The target is a putative gamma-glutamylcyclotransferase from Mortierellaceae, and the sequence shown may be only one domain of it. The binder is a minibinder of 81 residues. In this walk-through, binder and target residues share the same one-letter style, so each is labelled by its owner.

Target sequence: MTDPYPCFFYGSLMSTRVLNSVTRPGPEANLHTVPATIQGYVRYPYHNEPYPGMIATKDNPTSIVEGLLVFGHSLMDRFRLDQFEGSEYTRELLPVKVLAPVPGEYNVMNGKKPLAAGDVVQSYVYVFTGPHVHLDQTRLWDYEAFKRDHLDLWMNTSSDFV

Starting binder: MSELEKKMVEEMNKHLFKLVPEFAAQHGRPATDDEIDEMGKAVFEYLLRKHGLEGLSPEEQSELLEFLMKSFYKKYKEANQ

Here is the predicted structure of the unmutated complex.
Amino acid sequence: MTDPYPCFFYGSLMSTRVLNSVTRPGPEANLHTVPATIQGYVRYPYHNEPYPGMIATKDNPTSIVEGLLVFGHSLMDRFRLDQFEGSEYTRELLPVKVLAPVPGEYNVMNGKKPLAAGDVVQSYVYVFTGPHVHLDQTRLWDYEAFKRDHLDLWMNTSSDFV
Amino acid sequence: MSELEKKMVEEMNKHLFKLVPEFAAQHGRPATDDEIDEMGKAVFEYLLRKHGLEGLSPEEQSELLEFLMKSFYKKYKEANQ
Repeated sequence: MTDPYPCFFYGSLMSTRVLNSVTRPGPEANLHTVPATIQGYVRYPYHNEPYPGMIATKDNPTSIVEGLLVFGHSLMDRFRLDQFEGSEYTRELLPVKVLAPVPGEYNVMNGKKPLAAGDVVQSYVYVFTGPHVHLDQTRLWDYEAFKRDHLDLWMNTSSDFV
Repeated sequence: MSELEKKMVEEMNKHLFKLVPEFAAQHGRPATDDEIDEMGKAVFEYLLRKHGLEGLSPEEQSELLEFLMKSFYKKYKEANQ
């Protein structure tokens, strides 16, 4: 039951530990992950939480958010991701640029044509659609700082994981 | 039927009535009963966590899942007559 569209992760789900805790892949899972970017968006910290929200920006149409694009999730993986993201995030289908080659077997919707670095593919993205006052728009969200300073505590204390 | 059970019936139906047609659109064919049952199992795991029911015995969980799926299949067959 492989979903034909890949999913772009720009926040806490860039951690394999977090992603696997949500989707709980079995031994038959056949996933492929590449670095990727989305243009025209900005990633802000969620106030008083370690994870971010990403929103569109008209003021900076060349703004880039770096993340990971994952191919091969099932319909049930998508269901689990939808529930994890909750009501303040909306799954949208948006153009995402891959930064590394993707084997054709993963590009199901495009006749299994391989993707080259720089190619753009329609991808699921969880855009923040909650109240923008929940985002700290005074600074950008930093994934490396999240991994270093917050990931372990968050996974050990949040009801999403405990 | 308790109010919690009525709510869980509504939630199971809501999710499966979205997932089953999505499966068919993605695969160009209807889901089999086994495939629908796997979808129902995943939704049920979510509902157990949402409602704090992970402490039910395996037998109690199986009975509740069977109840929710019977309710879904009844509505599903009526909708596809």

The starting design was the first lead. Its sequence was clear, but how it sat was not: the model could not settle on a trustworthy placement against the target, so no contact could be assigned to any of its side chains. The positions changed below lie on the binder's first two helices. Structures and outcomes here were all computed; no laboratory measurement of affinity supports them, and they should be read as predictions.

### Mutant 1: M39→G

M39 sat on the binder's second helix. With the starting design not reliably placed, its target contacts were unknown. The replacement took away the whole side chain. The binder's predicted grip on the target was loosened, so the starting design stayed the current lead. The mutant could not be placed reliably either. The loss of a large nonpolar side chain probably contributed.

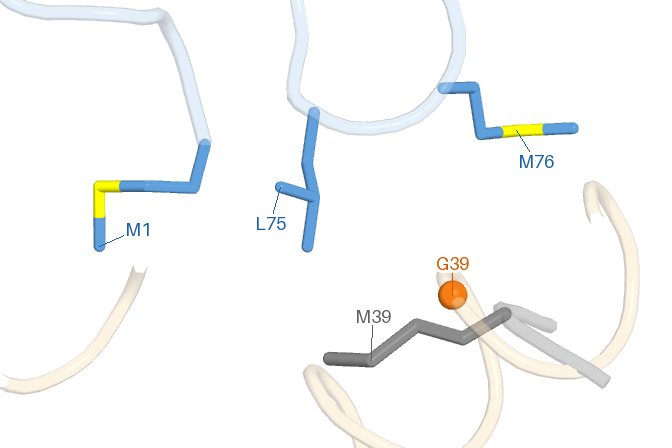
Close-up of M39→G, with the old side chain in gray, the new one in orange and target residues M1, L75 and M76 in blue. Dashes in these pictures mark polar contacts in a single prediction; only those that persist from model to model count as bonds in the text.

### Mutant 2: L19→F with R49→H

L19 lay on the first helix and R49 on the second, both with contacts still unknown. One replacement exchanged a nonpolar side chain for an aromatic one; the other gave up arginine's firm positive charge. Engineered into the current lead, the pair was predicted to loosen binding, and the lead was kept. No reliable contacts emerged. The weaker charge at 49 may have mattered, but the two replacements were not separated.

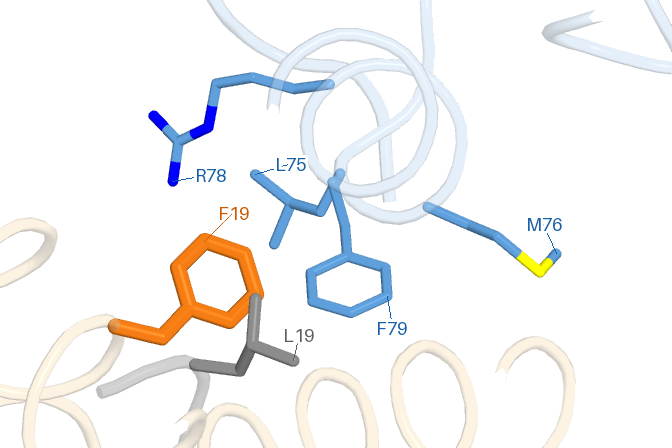
Close-up of L19→F, with target residues L75, M76, R78 and F79 drawn.

### Mutant 3: E45→K

E45, on the second helix, carried a negative charge whose partner, if any, could not be seen. Lysine reversed that charge. The predicted binding outlook was negative, and the lead did not change. The new side chain had no dependable contacts. A reversed charge would be costly if this position faced positive target residues, which is a plausible reading but not one the model could confirm here.

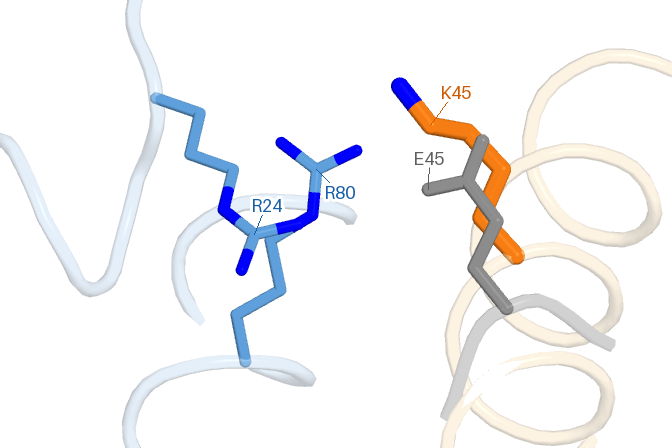
Close-up of E45→K, with target residues R24 and R80 drawn.

### Mutant 4: Q26→R

Q26, on the first helix, was polar and uncharged, with no known target contact. Arginine made it longer and positively charged. In the modelled complex, the mutant was expected to bind less favorably than the current lead, which was retained. Without a trustworthy placement, the contacts do not explain the result.

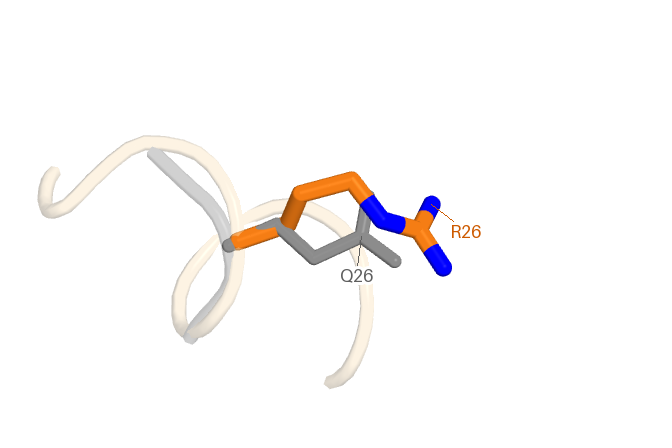
Close-up of Q26→R, the old binder laid onto the new pose, with no target residue close enough to be drawn.

### Mutant 5: L19→F with H27→F

This mutant repeated the replacement at L19 and added one at H27, further along the first helix. Neither original side chain had a contact that could be trusted. Both positions became phenylalanine. The binder was predicted to bind the target about as avidly as the current lead, and it was not carried forward. The new contacts were equally unclear. Phenylalanine at 19 was evidently tolerable in this pairing, though a gain at one position could have hidden a loss at the other.

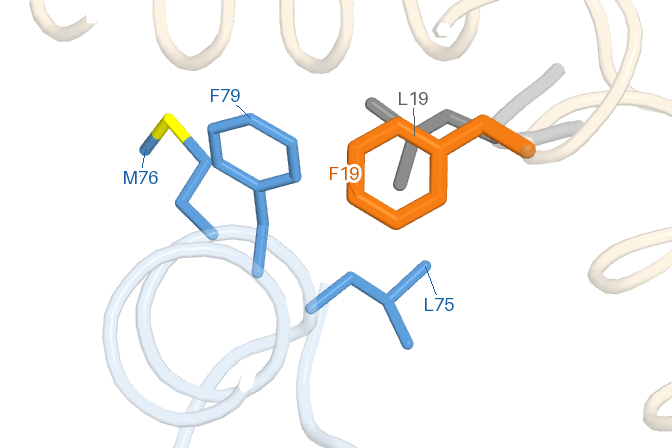
Close-up of L19→F, with target residues L75, M76 and F79 drawn.

### Mutant 6: L19→A with F23→P

L19 and F23 were nonpolar residues one turn apart on the first helix, with contacts unresolved. Alanine shortened the first, and proline replaced the aromatic ring of the second. Predicted binding was impaired, and the lead stood. The mutant's placement remained uncertain. Both replacements removed nonpolar bulk, and proline tends to disturb a helix; either could account for the loss.

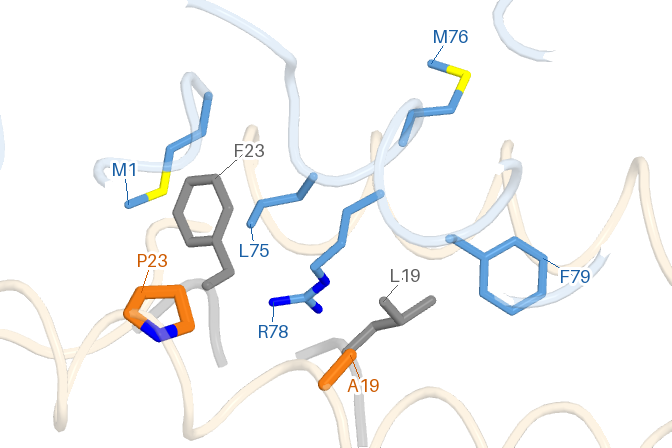
Close-up of L19→A and F23→P, with target residues M1, L75, M76, R78 and F79 drawn.

### Mutant 7: Y46→W

Y46 was an aromatic residue on the second helix, its target partners unknown. Tryptophan was larger but still aromatic. The binder's predicted grip was kept about as it was, and the current lead was not replaced. No contact could be read with confidence. The likeliest reason is that aromatic character was conserved.

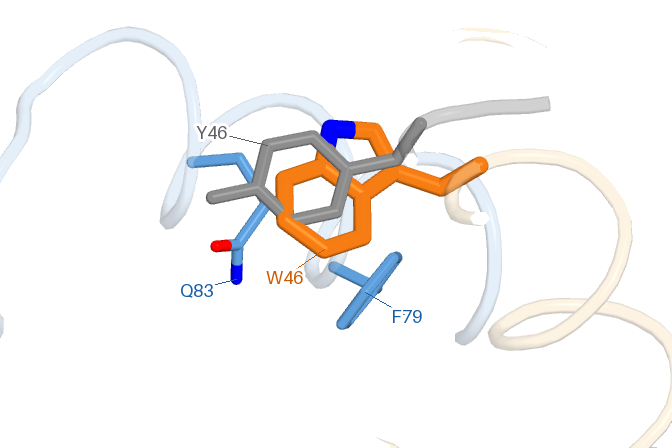
Close-up of Y46→W, with target residues F79 and Q83 drawn.

### Mutant 8: L19→E with A42→E

L19 on the first helix and A42 on the second were both nonpolar, and neither had an established contact. Each became glutamate. Engineered into the current lead, the pair was predicted to loosen binding, so the lead remained. There was again no dependable placement. Two negative charges in place of nonpolar side chains would suit a greasy surface poorly, though which one did more harm is unknown.

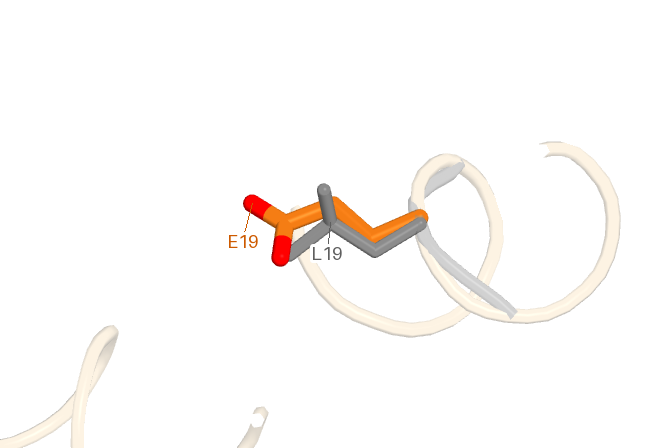
Close-up of L19→E, the old binder laid onto the new pose, with no target residue close enough to be drawn.

### Mutant 9: Q26→P with Y46→D

Q26 and Y46 came from different helices, and their roles at the interface were still unresolved. Proline went into the first helix, while aspartate exchanged an aromatic ring for a small negative charge. The predicted outlook for binding was negative, and the lead was unchanged. The new contacts could not be trusted. Helix disturbance and the lost ring are both reasonable suspects.

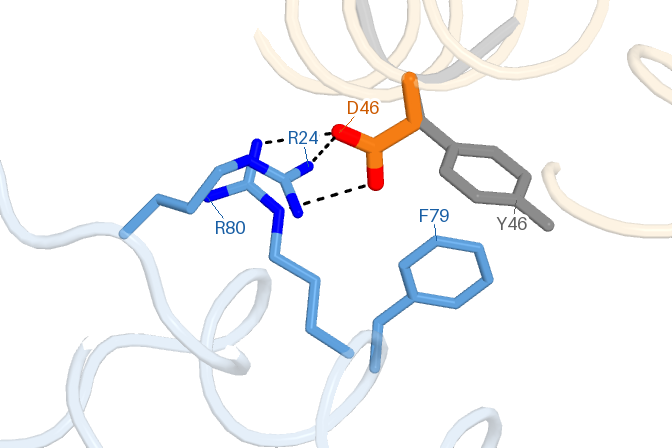
Close-up of Y46→D, the old binder laid onto the new pose, with target residues R24, F79 and R80 drawn.

### Mutant 10: E22→D with A42→K

E22 was an acid on the first helix, and A42 a small nonpolar residue on the second; contacts were unknown for both. Aspartate kept the negative charge on a shorter side chain, while lysine brought in a positive one. The mutant was modelled as binding less favorably than the current lead, which was kept. No clear contacts appeared. The new charge at 42 is a possible cause, but the shorter acid could also have contributed.

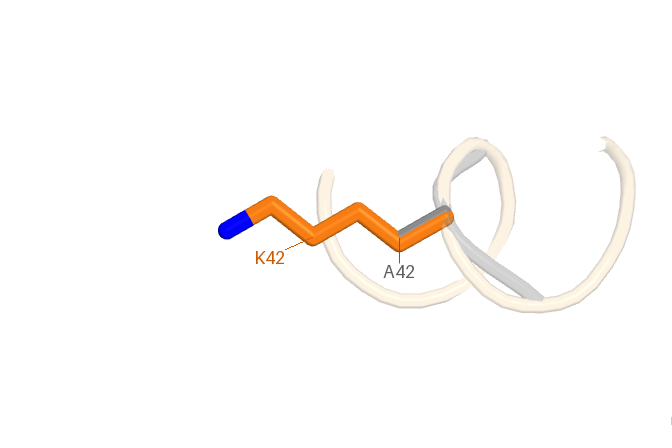
Close-up of A42→K, the old binder laid onto the new pose, with no target residue close enough to be drawn.

### Mutant 11: H15→F with F23→A

H15 and F23 lay on the first helix, with no reliable contacts. One replacement introduced an aromatic ring; the other removed one. This binder was predicted to bind the target more avidly than the starting design, and it became the current lead. It could also be placed with confidence. The binder's F15 now lay against the target's F79 and Q83, while A23 made only slight contact with M1 and L75. The nonpolar ring at 15 is a likely contributor, but the pair alone does not prove it.

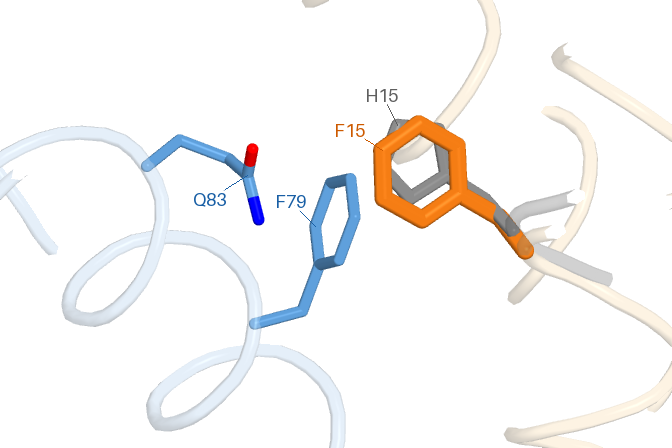
Close-up of H15→F, with target residues F79 and Q83 drawn.

### Mutant 12: E38→Y

In the new lead, E38 on the second helix just brushed the target's M76. Tyrosine replaced its negative charge with a large aromatic side chain. Predicted binding was impaired, and the lead was retained. Y38 actually made fuller contact with M76, so the contacts do not explain the loss. More contact at one position did not mean a better predicted binder.

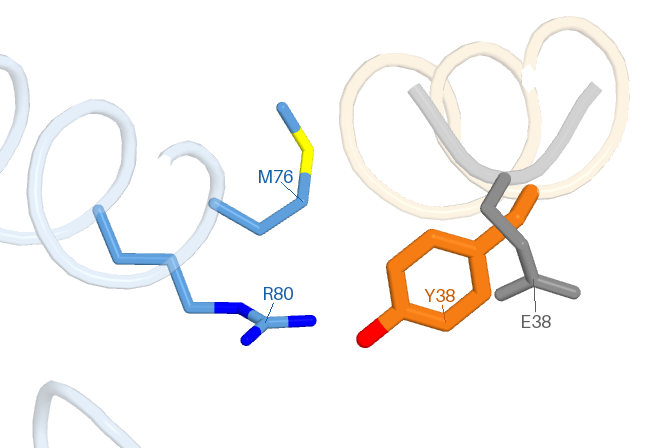
Close-up of E38→Y, with target residues M76 and R80 drawn.

### Mutant 13: E35→A

E35, near the start of the second helix, rested against the target's M1. Alanine removed most of its side chain and its charge. The predicted grip on the target was loosened, and the lead did not change. A35 had no lasting contact with the target. Losing the reach to M1 is the simplest explanation.

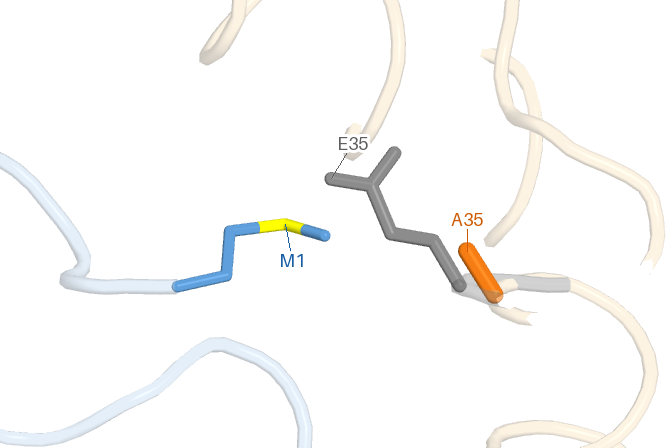
Close-up of E35→A, with target residue M1 drawn.

### Mutant 14: L19→I with A23→P

In the current lead, L19 nestled against the target's L75, M76 and F79, while A23 lightly met M1 and L75. Isoleucine kept the first side chain nonpolar and similar in size; proline went in at the second. Engineered together, they were predicted to loosen binding by a large margin, and the lead stood. The confident placement was lost. Proline's effect on the helix is the likelier cause, but the change of shape at 19 cannot be excluded.

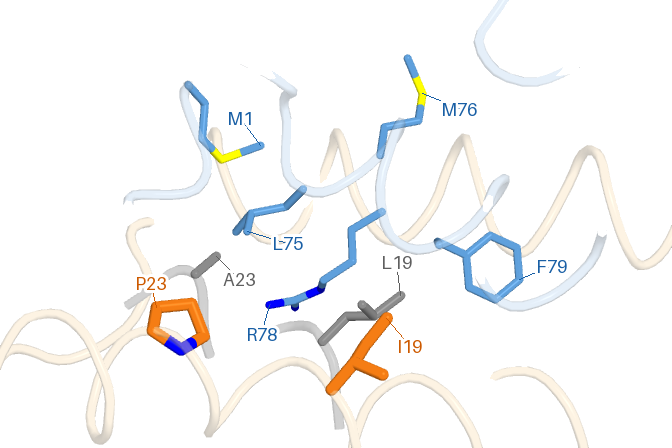
Close-up of L19→I and A23→P, with target residues M1, L75, M76, R78 and F79 drawn.

### Mutant 15: F15→V

F15 lay against the target's F79 and Q83. Valine was still nonpolar, but smaller and without a ring. The predicted outlook was strongly negative, and the lead was kept. The model no longer placed the binder dependably. Nonpolar character alone was apparently not enough here; the size or aromaticity of phenylalanine seems to have mattered.

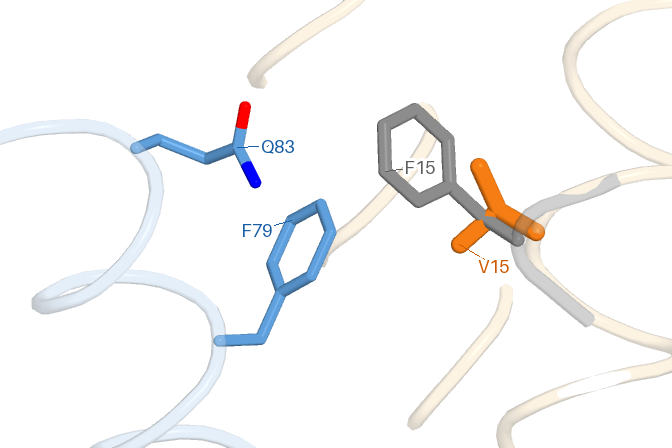
Close-up of F15→V, with target residues F79 and Q83 drawn.

### Mutant 16: M39→V with A42→Y

On the second helix, M39 contacted the target's M1 and M76, and A42 also sat against M76. Valine shortened the first side chain, and tyrosine greatly enlarged the second. The mutant was modelled as binding far less favorably than the current lead, which was retained. Its contacts could no longer be assigned. Tyrosine may have been too bulky for its position, but the shorter side chain at 39 could share the blame.

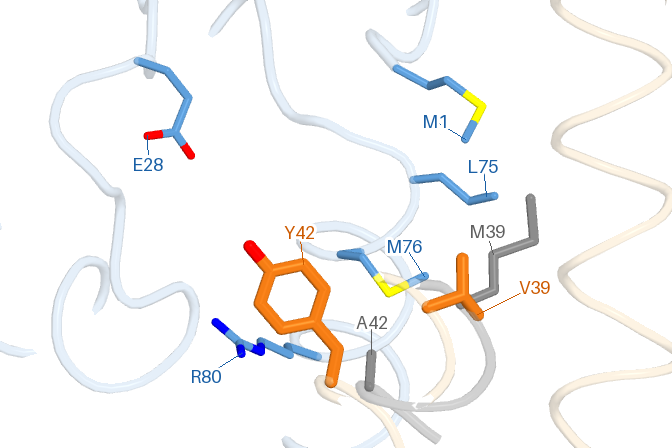
Close-up of M39→V and A42→Y, with target residues M1, E28, L75, M76 and R80 drawn.

### Mutant 17: F15→A

F15 was replaced once more, this time by alanine, giving up its contacts with the target's F79 and Q83 for a very small side chain. The binder was predicted to bind far less avidly than the current lead, so the lead remained. Confidence in the placement disappeared again. As with valine, the loss of a large aromatic side chain is the probable reason.

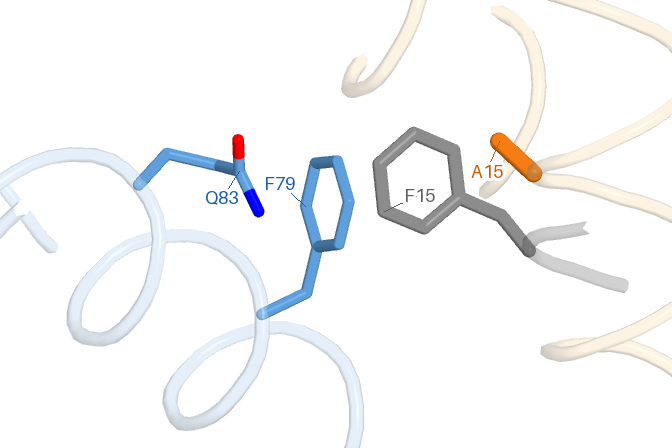
Close-up of F15→A, with target residues F79 and Q83 drawn.

### Mutant 18: A42→V

A42 still touched only M76 on the target. Valine added modest nonpolar bulk without charge. Predicted binding was greatly improved, and this mutant became the current lead. V42 kept the contact with M76 and added F79 and R80. Filling more of the nonpolar surface is the likely benefit.

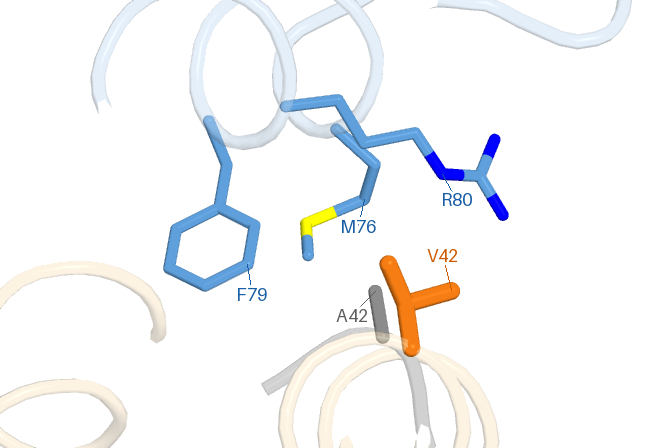
Close-up of A42→V, with target residues M76, F79 and R80 drawn.

### The final design and its lessons

The last mutant was the overall best, predicted to bind far better than the starting design. It carried H15→F, F23→A and A42→V.

Final binder: MSELEKKMVEEMNKFLFKLVPEAAAQHGRPATDDEIDEMGKVVFEYLLRKHGLEGLSPEEQSELLEFLMKSFYKKYKEANQ

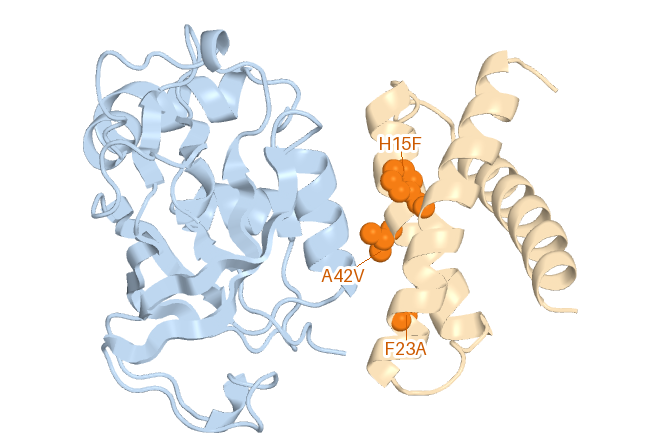
The whole final complex, with the target in pale blue, the binder in pale orange and the side chains that differ from the start as orange spheres.

What this target wants, according to the predictions, is a nonpolar core bordered by well-matched charges. The core meets the target's M1, L75, M76 and F79. Position 15 favors phenylalanine: valine and alanine, each tested alone, were far worse. Position 42 favors valine; glutamate, lysine and tyrosine all accompanied losses, but always alongside another replacement. L19 and M39 supply further nonpolar contact. Glycine at 39 was worse on its own, whereas the evidence at 19 comes only from pairs. Y46 meets F79 and Q83, and tryptophan was tolerated there.

Around this core, acids suit the target's arginines: E22 pairs with R78, and E45 with R24 and R80, which fits the loss seen with lysine at 45. The side chain of R49 hydrogen-bonds to the backbone of S159 and D160. E35 and E38 are also better left alone, though the reason at 38 is unclear.

The predictions advise against proline within the first helix, where every mutant containing it did worse, though never with proline as the only replacement. They also caution against charge in the nonpolar core. One untested concern remains: the binder's K18 lies near the target's R91, and these like charges may repel.